User: A methionine sits on a helix at this site on the DRTGG domain-containing protein from Erysipelotrichaceae. How does my 94-residue minibinder meet it?

Target, possibly a single domain of the protein: MRADEITGAVHAVTLHTADAGWKEKEYSAAFATDLMSDALAMIQKSPESTVLITGLCNAQVLRTAEMLDVNLVIIVRGKHLSDLDLSIADEMNISLFSTDLTMYETCGILYEKGLHGI

Starting binder: SFLSRMSKEVKKVLREFFLEALKEAEKYNLRDPEEIRRFIKELFPEYIDLIEDREVKRELRRAFERGDLDEFLDYLQEQIRDFLEERRRWRRRR

The two are predicted to dock like this:
Amino acid sequence: MRADEITGAVHAVTLHTADAGWKEKEYSAAFATDLMSDALAMIQKSPESTVLITGLCNAQVLRTAEMLDVNLVIIVRGKHLSDLDLSIADEMNISLFSTDLTMYETCGILYEKGLHGI
Amino acid sequence: SFLSRMSKEVKKVLREFFLEALKEAEKYNLRDPEEIRRFIKELFPEYIDLIEDREVKRELRRAFERGDLDEFLDYLQEQIRDFLEERRRWRRRR
């Protein structure tokens, strides 16, 4: 499932984008958590094709994605990162989006479209 | 960022260290953030010595000795603390 299909499906707004070509990047799995230590423990295979879905909205999300080499993150419930936190993303090749949907709604829509769990 | 200059192989080793550090910290039921930080800083050089890939070992040893990993180790301390606090909440509900 392409990044632009994923973000479009959940009506996400852009917070930050990776290099040119981010829209065409393919993703095969998603993982949803509010605990970044769980993301670190559970995302082992193909992190570059795994979407991280979270209700956290802080620098820890960015640091976790960087450590994992996760490059697409969807923040739920309409939260936005501060300008200071977004400056950390400038040092990364990462796409960050925000949706007004809840975590369950976001997961449900993507799962129904064939983006399954890790 | 402190990880942007590190290879994919080094990042994988650091993630494996996190999992090992988490197991060890849980074994000793560590709670205090400073205690967890000290524990990580004592464990990490021992873990580096066990790395088989000589280039990865050298890269990490140099970074650790220069203090280039201090932000990363603080991040790990925060994640270990959060995990252990969540684990204790589950235990108290029993």
């Amino acid at each position: 499932m392409r990044a632009d299909e994923i973000t479009g499906a959940v009506h996400a707004v852009t917070l930050h984008t990776a290099d040119a070509g981010w829209k065409e990047k393919e993703y095969s799995a998603a993982f949803a958590t509010d605990l970044m230590s769980d993301a670190l423990a559970m995302i082992q295979k193909s992190p570059e094709s795994t979407v991280l879905i979270t209700g956290l909205c802080n620098a820890q999300v960015l640091r976790t994605a960087e450590m994992l080499d996760v490059n697409l993150v969807i923040i739920v419930r309409g939260k936005h990162l501060s300008d200071l936190d977004l400056s950390i993303a400038d040092e990364m090749n990462i796409s960050l989006f925000s949706t007004d949907l809840t975590m369950y709604e976001t997961c449900g829509i993507l799962y129904e479209k064939g983006l399954h769990g890790i | 960022s402190f990880l942007s200059r590190m290879s994919k192989e080094v990042k994988k080793v650091l993630r494996e260290f996190f999992l090992e550090a988490l197991k060890e910290a849980e074994k000793y039921n560590l709670r205090d953030p400073e205690e967890i930080r000290r524990f990580i800083k004592e464990l990490f050089p021992e873990y580096i010595d066990l790395i088989e890939d000589r280039e990865v070992k050298r890269e990490l040893r140099r970074a650790f000795e220069r203090g280039d990993l201090d932000e990363f180790l603080d991040y790990l301390q925060e994640q270990i603390r959060d995990f252990l606090e969540e684990r204790r909440r589950w235990r108290r509900r029993r």

Reply: That is target Met67, touched by binder Leu3, Phe72 and Leu76. The binder's opening loop and its first and fourth helices cover this partly hydrophobic surface and its charged edges. All structures here are computed, and each effect reflects a model's rating of the interface rather than a measurement.

User: For the first round, what is your best estimate: does Lys12Arg strengthen, weaken or preserve binding?

Reply: Preserves it, by this prediction. Neither side chain makes a lasting target contact from this spot in the first helix. The starting design remains the current lead.

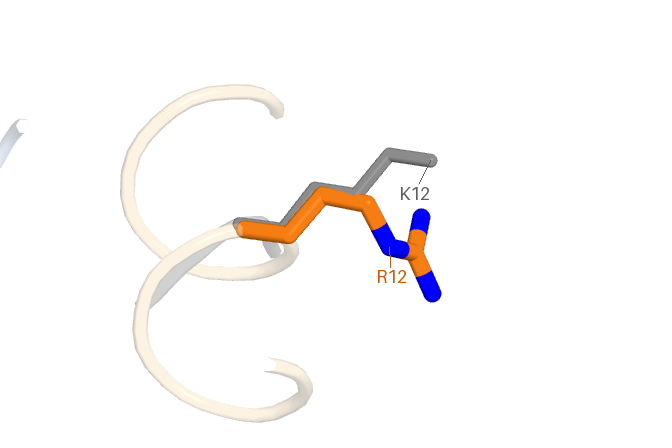
Lys12Arg, with the old side chain gray and the new one orange; target residues, otherwise blue, are too distant to appear. In every panel, a dashed line is a polar contact in that particular model; only those that persist from model to model count as bonds in the text.

User: Does Arg15Ala with Phe72His improve binding, or is it a liability?

Reply: It's a predicted liability and is dropped. Arg15 in the first helix rests against target Leu68, and Phe72 in the fourth against target Met67. The variant cannot be placed reliably on the target. Lost hydrophobic cover may be why, but neither substitution can be singled out.

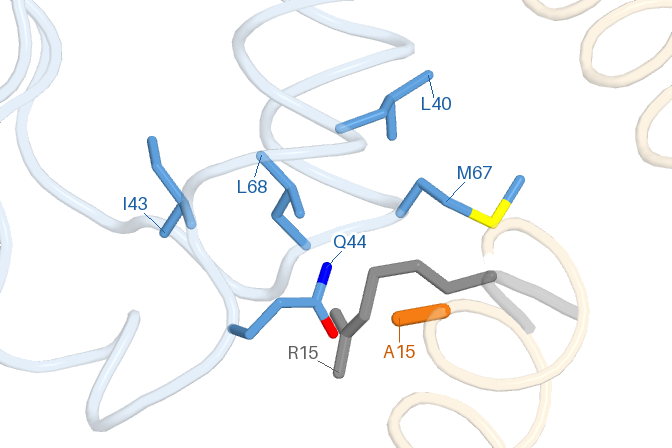
Arg15Ala beside target Leu40, Ile43, Gln44, Met67 and Leu68.

User: Would swapping the current lead for the Tyr75Leu variant improve our hit?

Reply: No, a predicted setback. From the fourth helix, Tyr75 lies against target Leu40, Gln60, Arg63 and Thr64, and hydrogen-bonds to Thr64. Leucine has neither ring nor hydroxyl, and the variant's binding position is uncertain. Tyrosine stays.

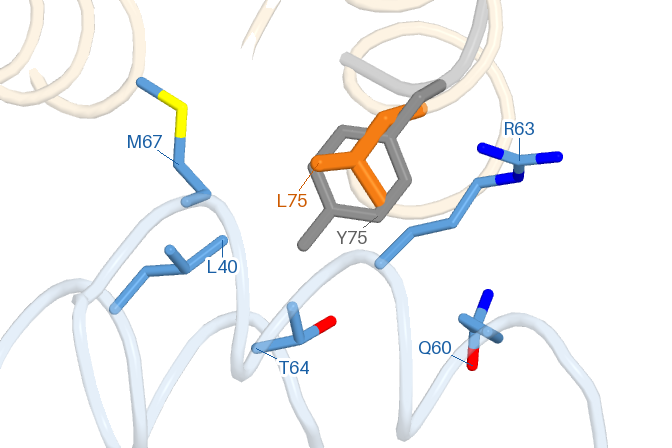
Tyr75Leu among target Leu40, Gln60, Arg63, Thr64 and Met67.

User: True or false: relative to the current lead, Phe18Tyr with Phe83Ile would favor binding.

Reply: False; predicted binding is about the same, so neither is kept. In the first helix, Tyr18 still touches target Leu40 and trades packing against Ser37 for a hydrogen bond to its backbone. In the fourth, Ile83 meets target Ser37 as phenylalanine does. Binder Lys11 gains a hydrogen bond to target Glu66's backbone, while binder Glu78 loses its bond to target Gln60.

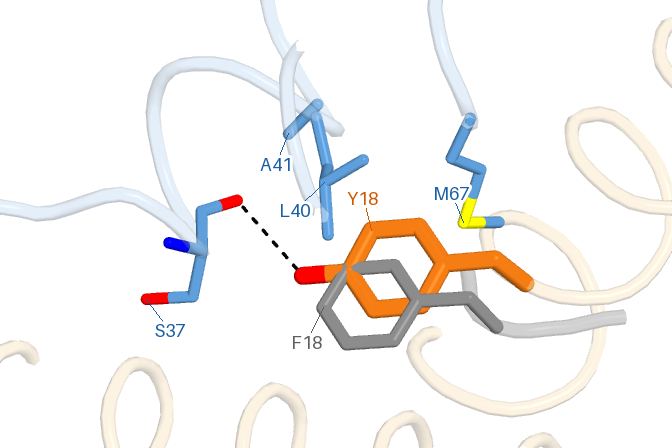
Phe18Tyr near target Ser37, Leu40, Ala41 and Met67.

User: Do you expect Ser4Lys to strengthen, weaken or preserve binding?

Reply: Preserve it, by this estimate. Lysine retains this loop position's backbone hydrogen bond with target Glu66 and also reaches target Glu91, to no evident benefit. The current lead stands.

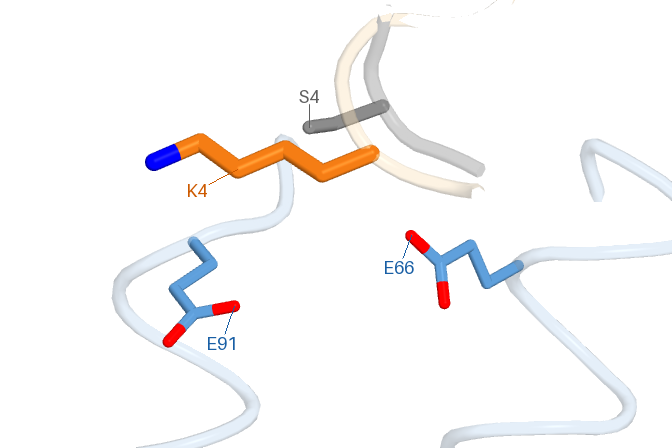
Ser4Lys beside target Glu66 and Glu91.

User: Is Ser4Thr an improvement or a liability?

Reply: It improves predicted binding and enters the current lead. Serine's backbone hydrogen bond with target Glu66 gives way to glancing contact with Glu66 and Glu91, so the contacts don't explain the gain.

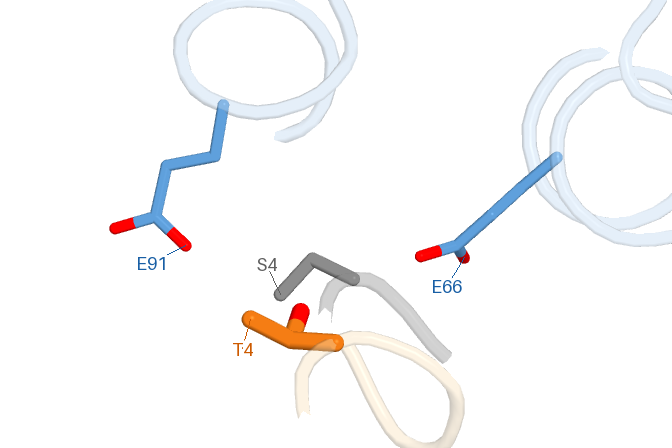
Ser4Thr beside target Glu66 and Glu91.

User: Would moving to Leu3Met with Arg15Ile improve our hit?

Reply: Yes, a predicted improvement, and both carry forward. In the current lead, Arg15 hydrogen-bonds to the backbone of target Leu40 and Ile43 and touches Gln44 and Leu68; isoleucine instead settles against target Met67 and Leu68. In the loop, Met3 keeps leucine's contact with target Met67 but not Glu66.

Binder Met6, Lys11 and Leu14 also close in on Met67, while binder Ser1 loses its hydrogen bond to Glu66. Better burial of the target methionine plausibly outweighs the lost polar bonds, though the credit belongs to the pair.

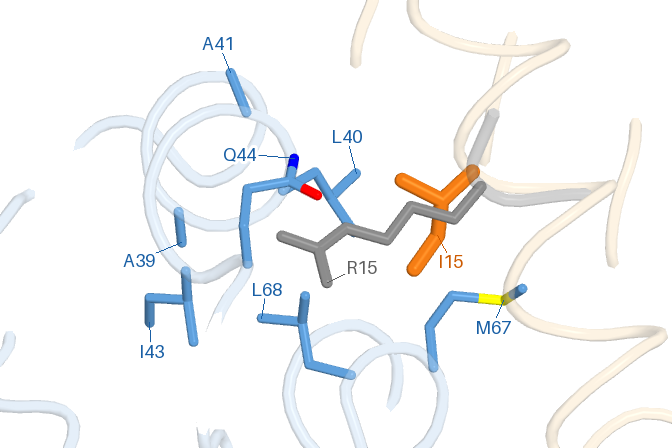
Arg15Ile with nearby target residues including Leu40, Gln44, Met67 and Leu68.

User: True or false: Lys8His with Ile15Leu would favor binding.

Reply: False; the pair strongly disfavors predicted binding and is discarded. Lys8, in the first helix, forms a salt bridge with target Glu48, whereas the shorter, mostly neutral histidine only grazes target Asp69. Leu15 keeps target Leu68 but loses Met67, which binder Met3 and Lys11 also release. The missing charge, the altered branching or both could be responsible.

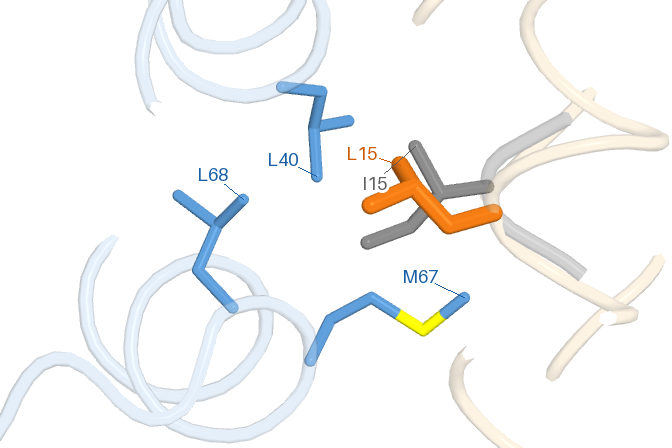
Ile15Leu near target Leu40, Met67 and Leu68.

User: What is your estimate for Lys11Leu with Glu71Asp: stronger, weaker or preserved binding?

Reply: Far weaker, by this estimate, so neither is kept. Lys11, in the first helix, pairs with target Asp69, hydrogen-bonds to the backbone of Glu66 and lies along Met67. Glu71, in the fourth, pairs with target Arg63. No dependable arrangement emerges for the variant. Leucine removes a charge and aspartate shortens the reach, so both salt bridges may suffer.

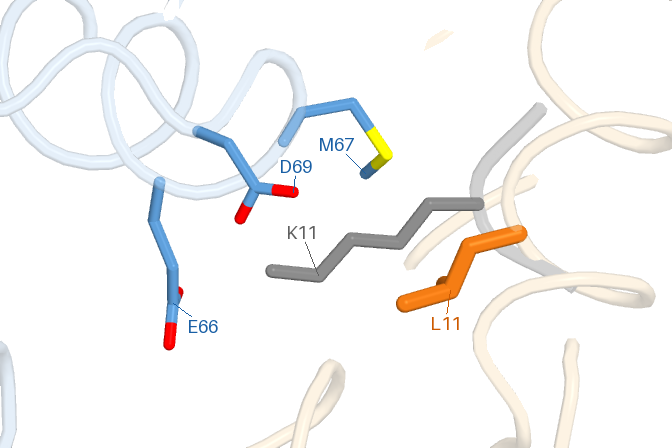
Lys11Leu near target Glu66, Met67 and Asp69.

User: On the current lead, does Tyr75Leu improve binding, or is it a liability?

Reply: It's a large predicted liability, and tyrosine stays. Its packing against target Leu40, Arg63 and Thr64 and its hydrogen bond to Thr64 dwindle to a light brush with Thr64 and Met67. Binder Met6, Lys11 and Leu14 also lose target Met67, suggesting that the ring supports the surrounding interface.

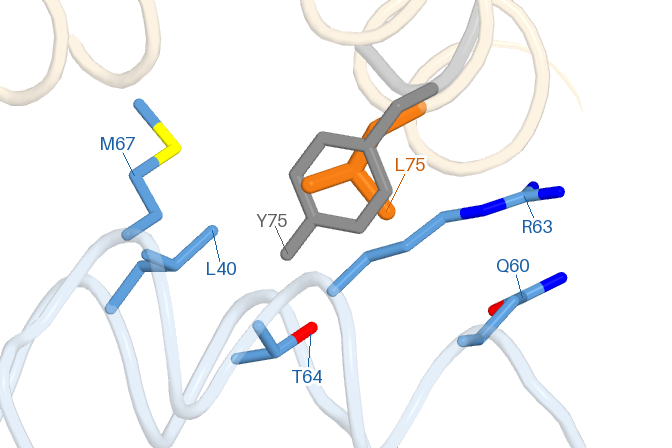
Tyr75Leu among target Leu40, Gln60, Arg63, Thr64 and Met67.

User: Would swapping in the Gln79Val variant improve our hit?

Reply: Yes, a computed improvement, and it becomes the current lead. Gln79, in the fourth helix, hydrogen-bonds to target Gln60, while valine nestles against target Met36, Ser37 and Gln60. Binder Asp82 now bonds to Gln60, and binder Phe83 and Glu86 reach target Ser37 and Leu35, respectively. A compact nonpolar side chain may seat this stretch better, although binder Thr4 loses a hydrogen bond to target Glu66 and binder Tyr75 leaves target Leu40.

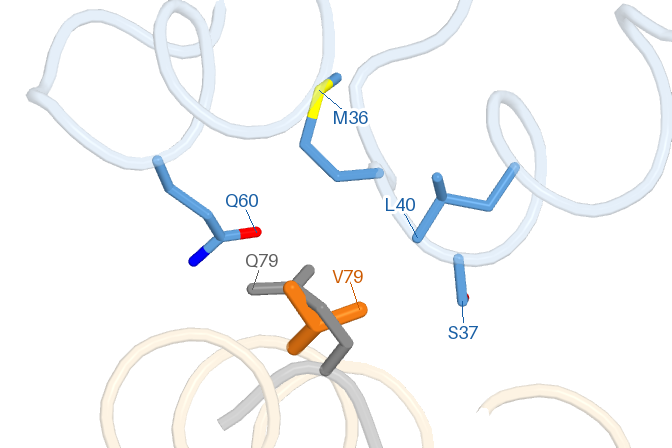
Gln79Val beside target Met36, Ser37, Leu40 and Gln60.

User: True or false: the binder substitutions Arg31Glu and Ala63Gly together would favor binding.

Reply: False; modelled binding is essentially unaffected. These positions, in a loop and the third helix, have no consistent target contact before or after. Neither change carries forward.

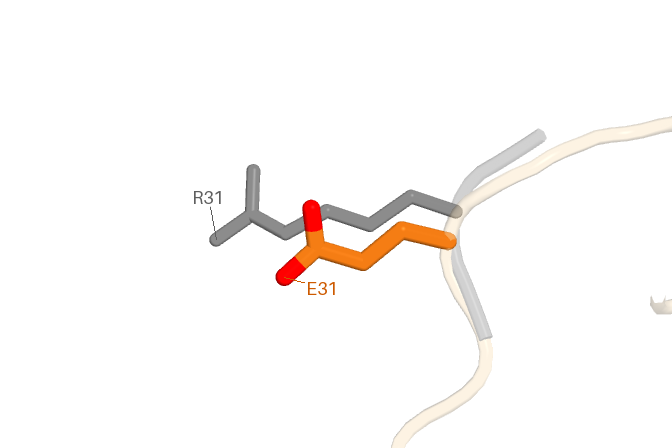
Arg31Glu, with no target residue near enough to draw.

User: By your estimate, does Phe83Met strengthen, weaken or preserve binding?

Reply: Weakens it, by this prediction, so phenylalanine stays. Both side chains touch target Ser37, and binder Leu22 even gains contact there. Methionine's flexibility might be a cost, but the contacts offer no clear reason.

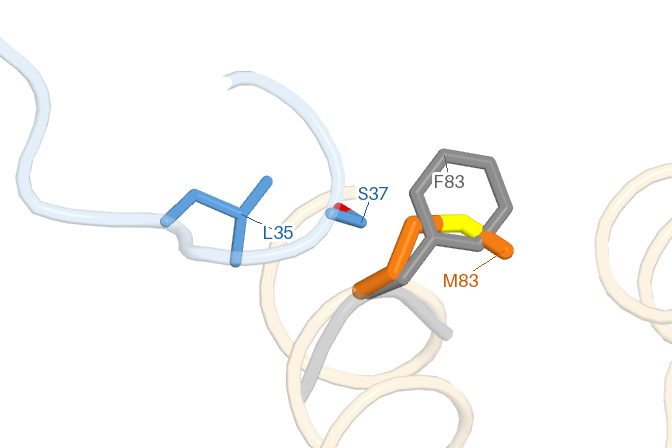
Phe83Met near target Leu35 and Ser37.

User: Does Glu71Lys with Asp82Asn help, or is it a liability?

Reply: It's a predicted liability and is set aside. Glu71 lies against target Arg63 and forms a salt bridge with it, while lysine finds no stable partner. Asn82 preserves aspartate's hydrogen bond to target Gln60. The charge reversal is therefore the likelier cause, though this round doesn't isolate it.

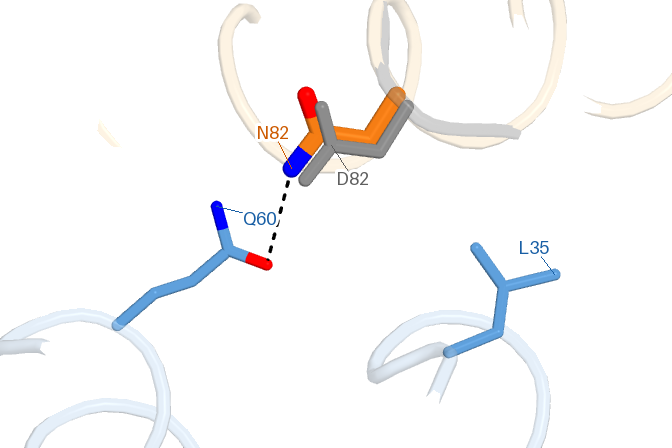
Asp82Asn near target Leu35 and Gln60.

User: Would the Lys8Arg variant be a better hit than the current lead?

Reply: No, it's predicted to be a lateral change, and lysine stays. Arginine keeps the salt bridge to target Glu48 and adds another to Asp69. Surface charge pairs compete with water, which may explain the lack of benefit.

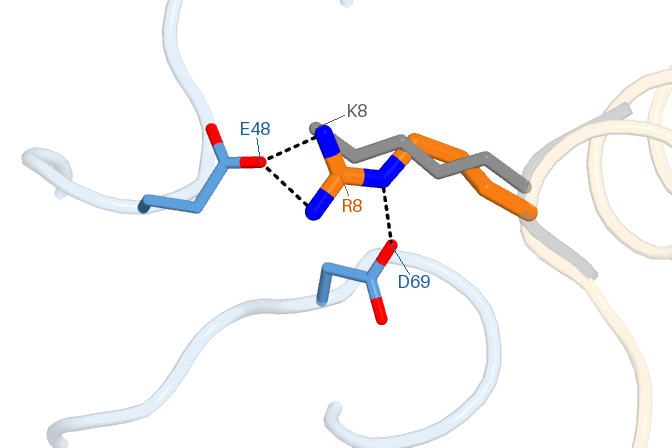
Lys8Arg beside target Glu48 and Asp69.

User: True or false: Tyr75Phe with Phe83Tyr would favor binding.

Reply: False; expected binding is about level, and the current lead holds. Phe75 loses the hydrogen bond to target Thr64 but still lies against Gln60, Arg63 and Thr64, adding Leu40 and Met67. Tyr83 keeps the contact with target Ser37. Set beside the leucine results, this suggests the ring at 75 matters more than its hydroxyl.

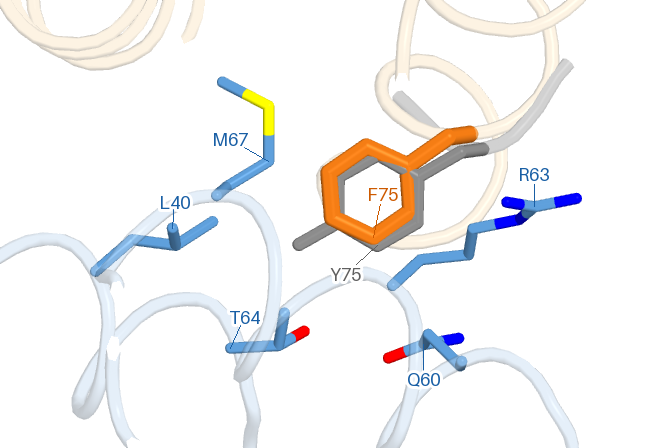
Tyr75Phe among target Leu40, Gln60, Arg63, Thr64 and Met67.

User: Would you estimate that Phe44Leu strengthens, weakens or preserves binding?

Reply: Strengthens, by this prediction, and it joins the current lead. Neither residue engages the target steadily from the second helix, and binder Leu14 loses touch with target Met67. The contacts leave this gain unexplained.

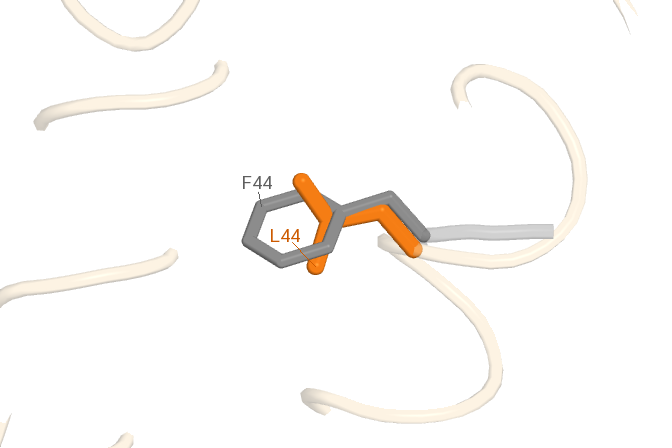
Phe44Leu, with no target residue close enough to show.

User: Does Phe83Tyr alone improve binding, or is it a liability?

Reply: Neither; it's predicted to be neutral and isn't kept. Either ring rests against target Ser37, and the hydroxyl adds no contact.

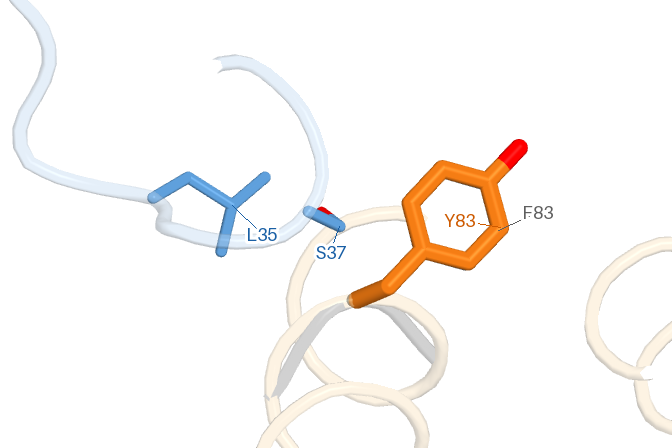
Phe83Tyr near target Leu35 and Ser37.

User: Which design comes out best overall?

Reply: The one carrying Leu3Met, Ser4Thr, Arg15Ile, Phe44Leu and Gln79Val. Its predicted binding is far better than the starting design's, and its interface is modelled with confidence.

Final binder: SFMTRMSKEVKKVLIEFFLEALKEAEKYNLRDPEEIRRFIKELLPEYIDLIEDREVKRELRRAFERGDLDEFLDYLQEVIRDFLEERRRWRRRR

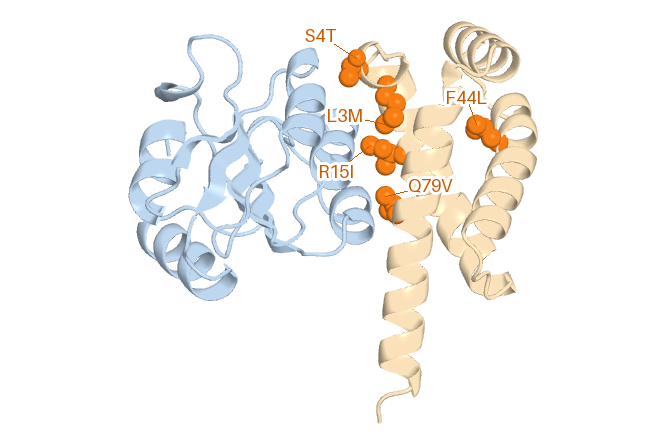
The final complex, with the target pale blue, the binder pale orange and the side chains that differ from the start as orange spheres.

User: What does this target want from a binder?

Reply: The predictions favor a nonpolar enclosure for target Met67, built from binder Met3, Met6, Ile15, Phe72 and the stem of Lys11, with Phe18 and Leu19 covering target Leu40 and Ala41. They favor an aromatic ring at binder position 75, compact valine at 79, and phenylalanine or tyrosine at 83, where isoleucine also appears tolerated in an earlier pairing. Binder Thr4 and Leu44 help for unclear reasons.

Around the edge, they favor complementary charges: lysine or arginine at binder position 8 for target Glu48, Lys11 for target Glu66 and Asp69, and Glu71 for target Arg63.

They argue against leucine at 75 and methionine at 83. With less certainty, since these substitutions come in pairs, they also disfavor alanine or leucine at 15, histidine at 72, losing the positive charge at 8 or 11, and shortening Glu71 or reversing its charge.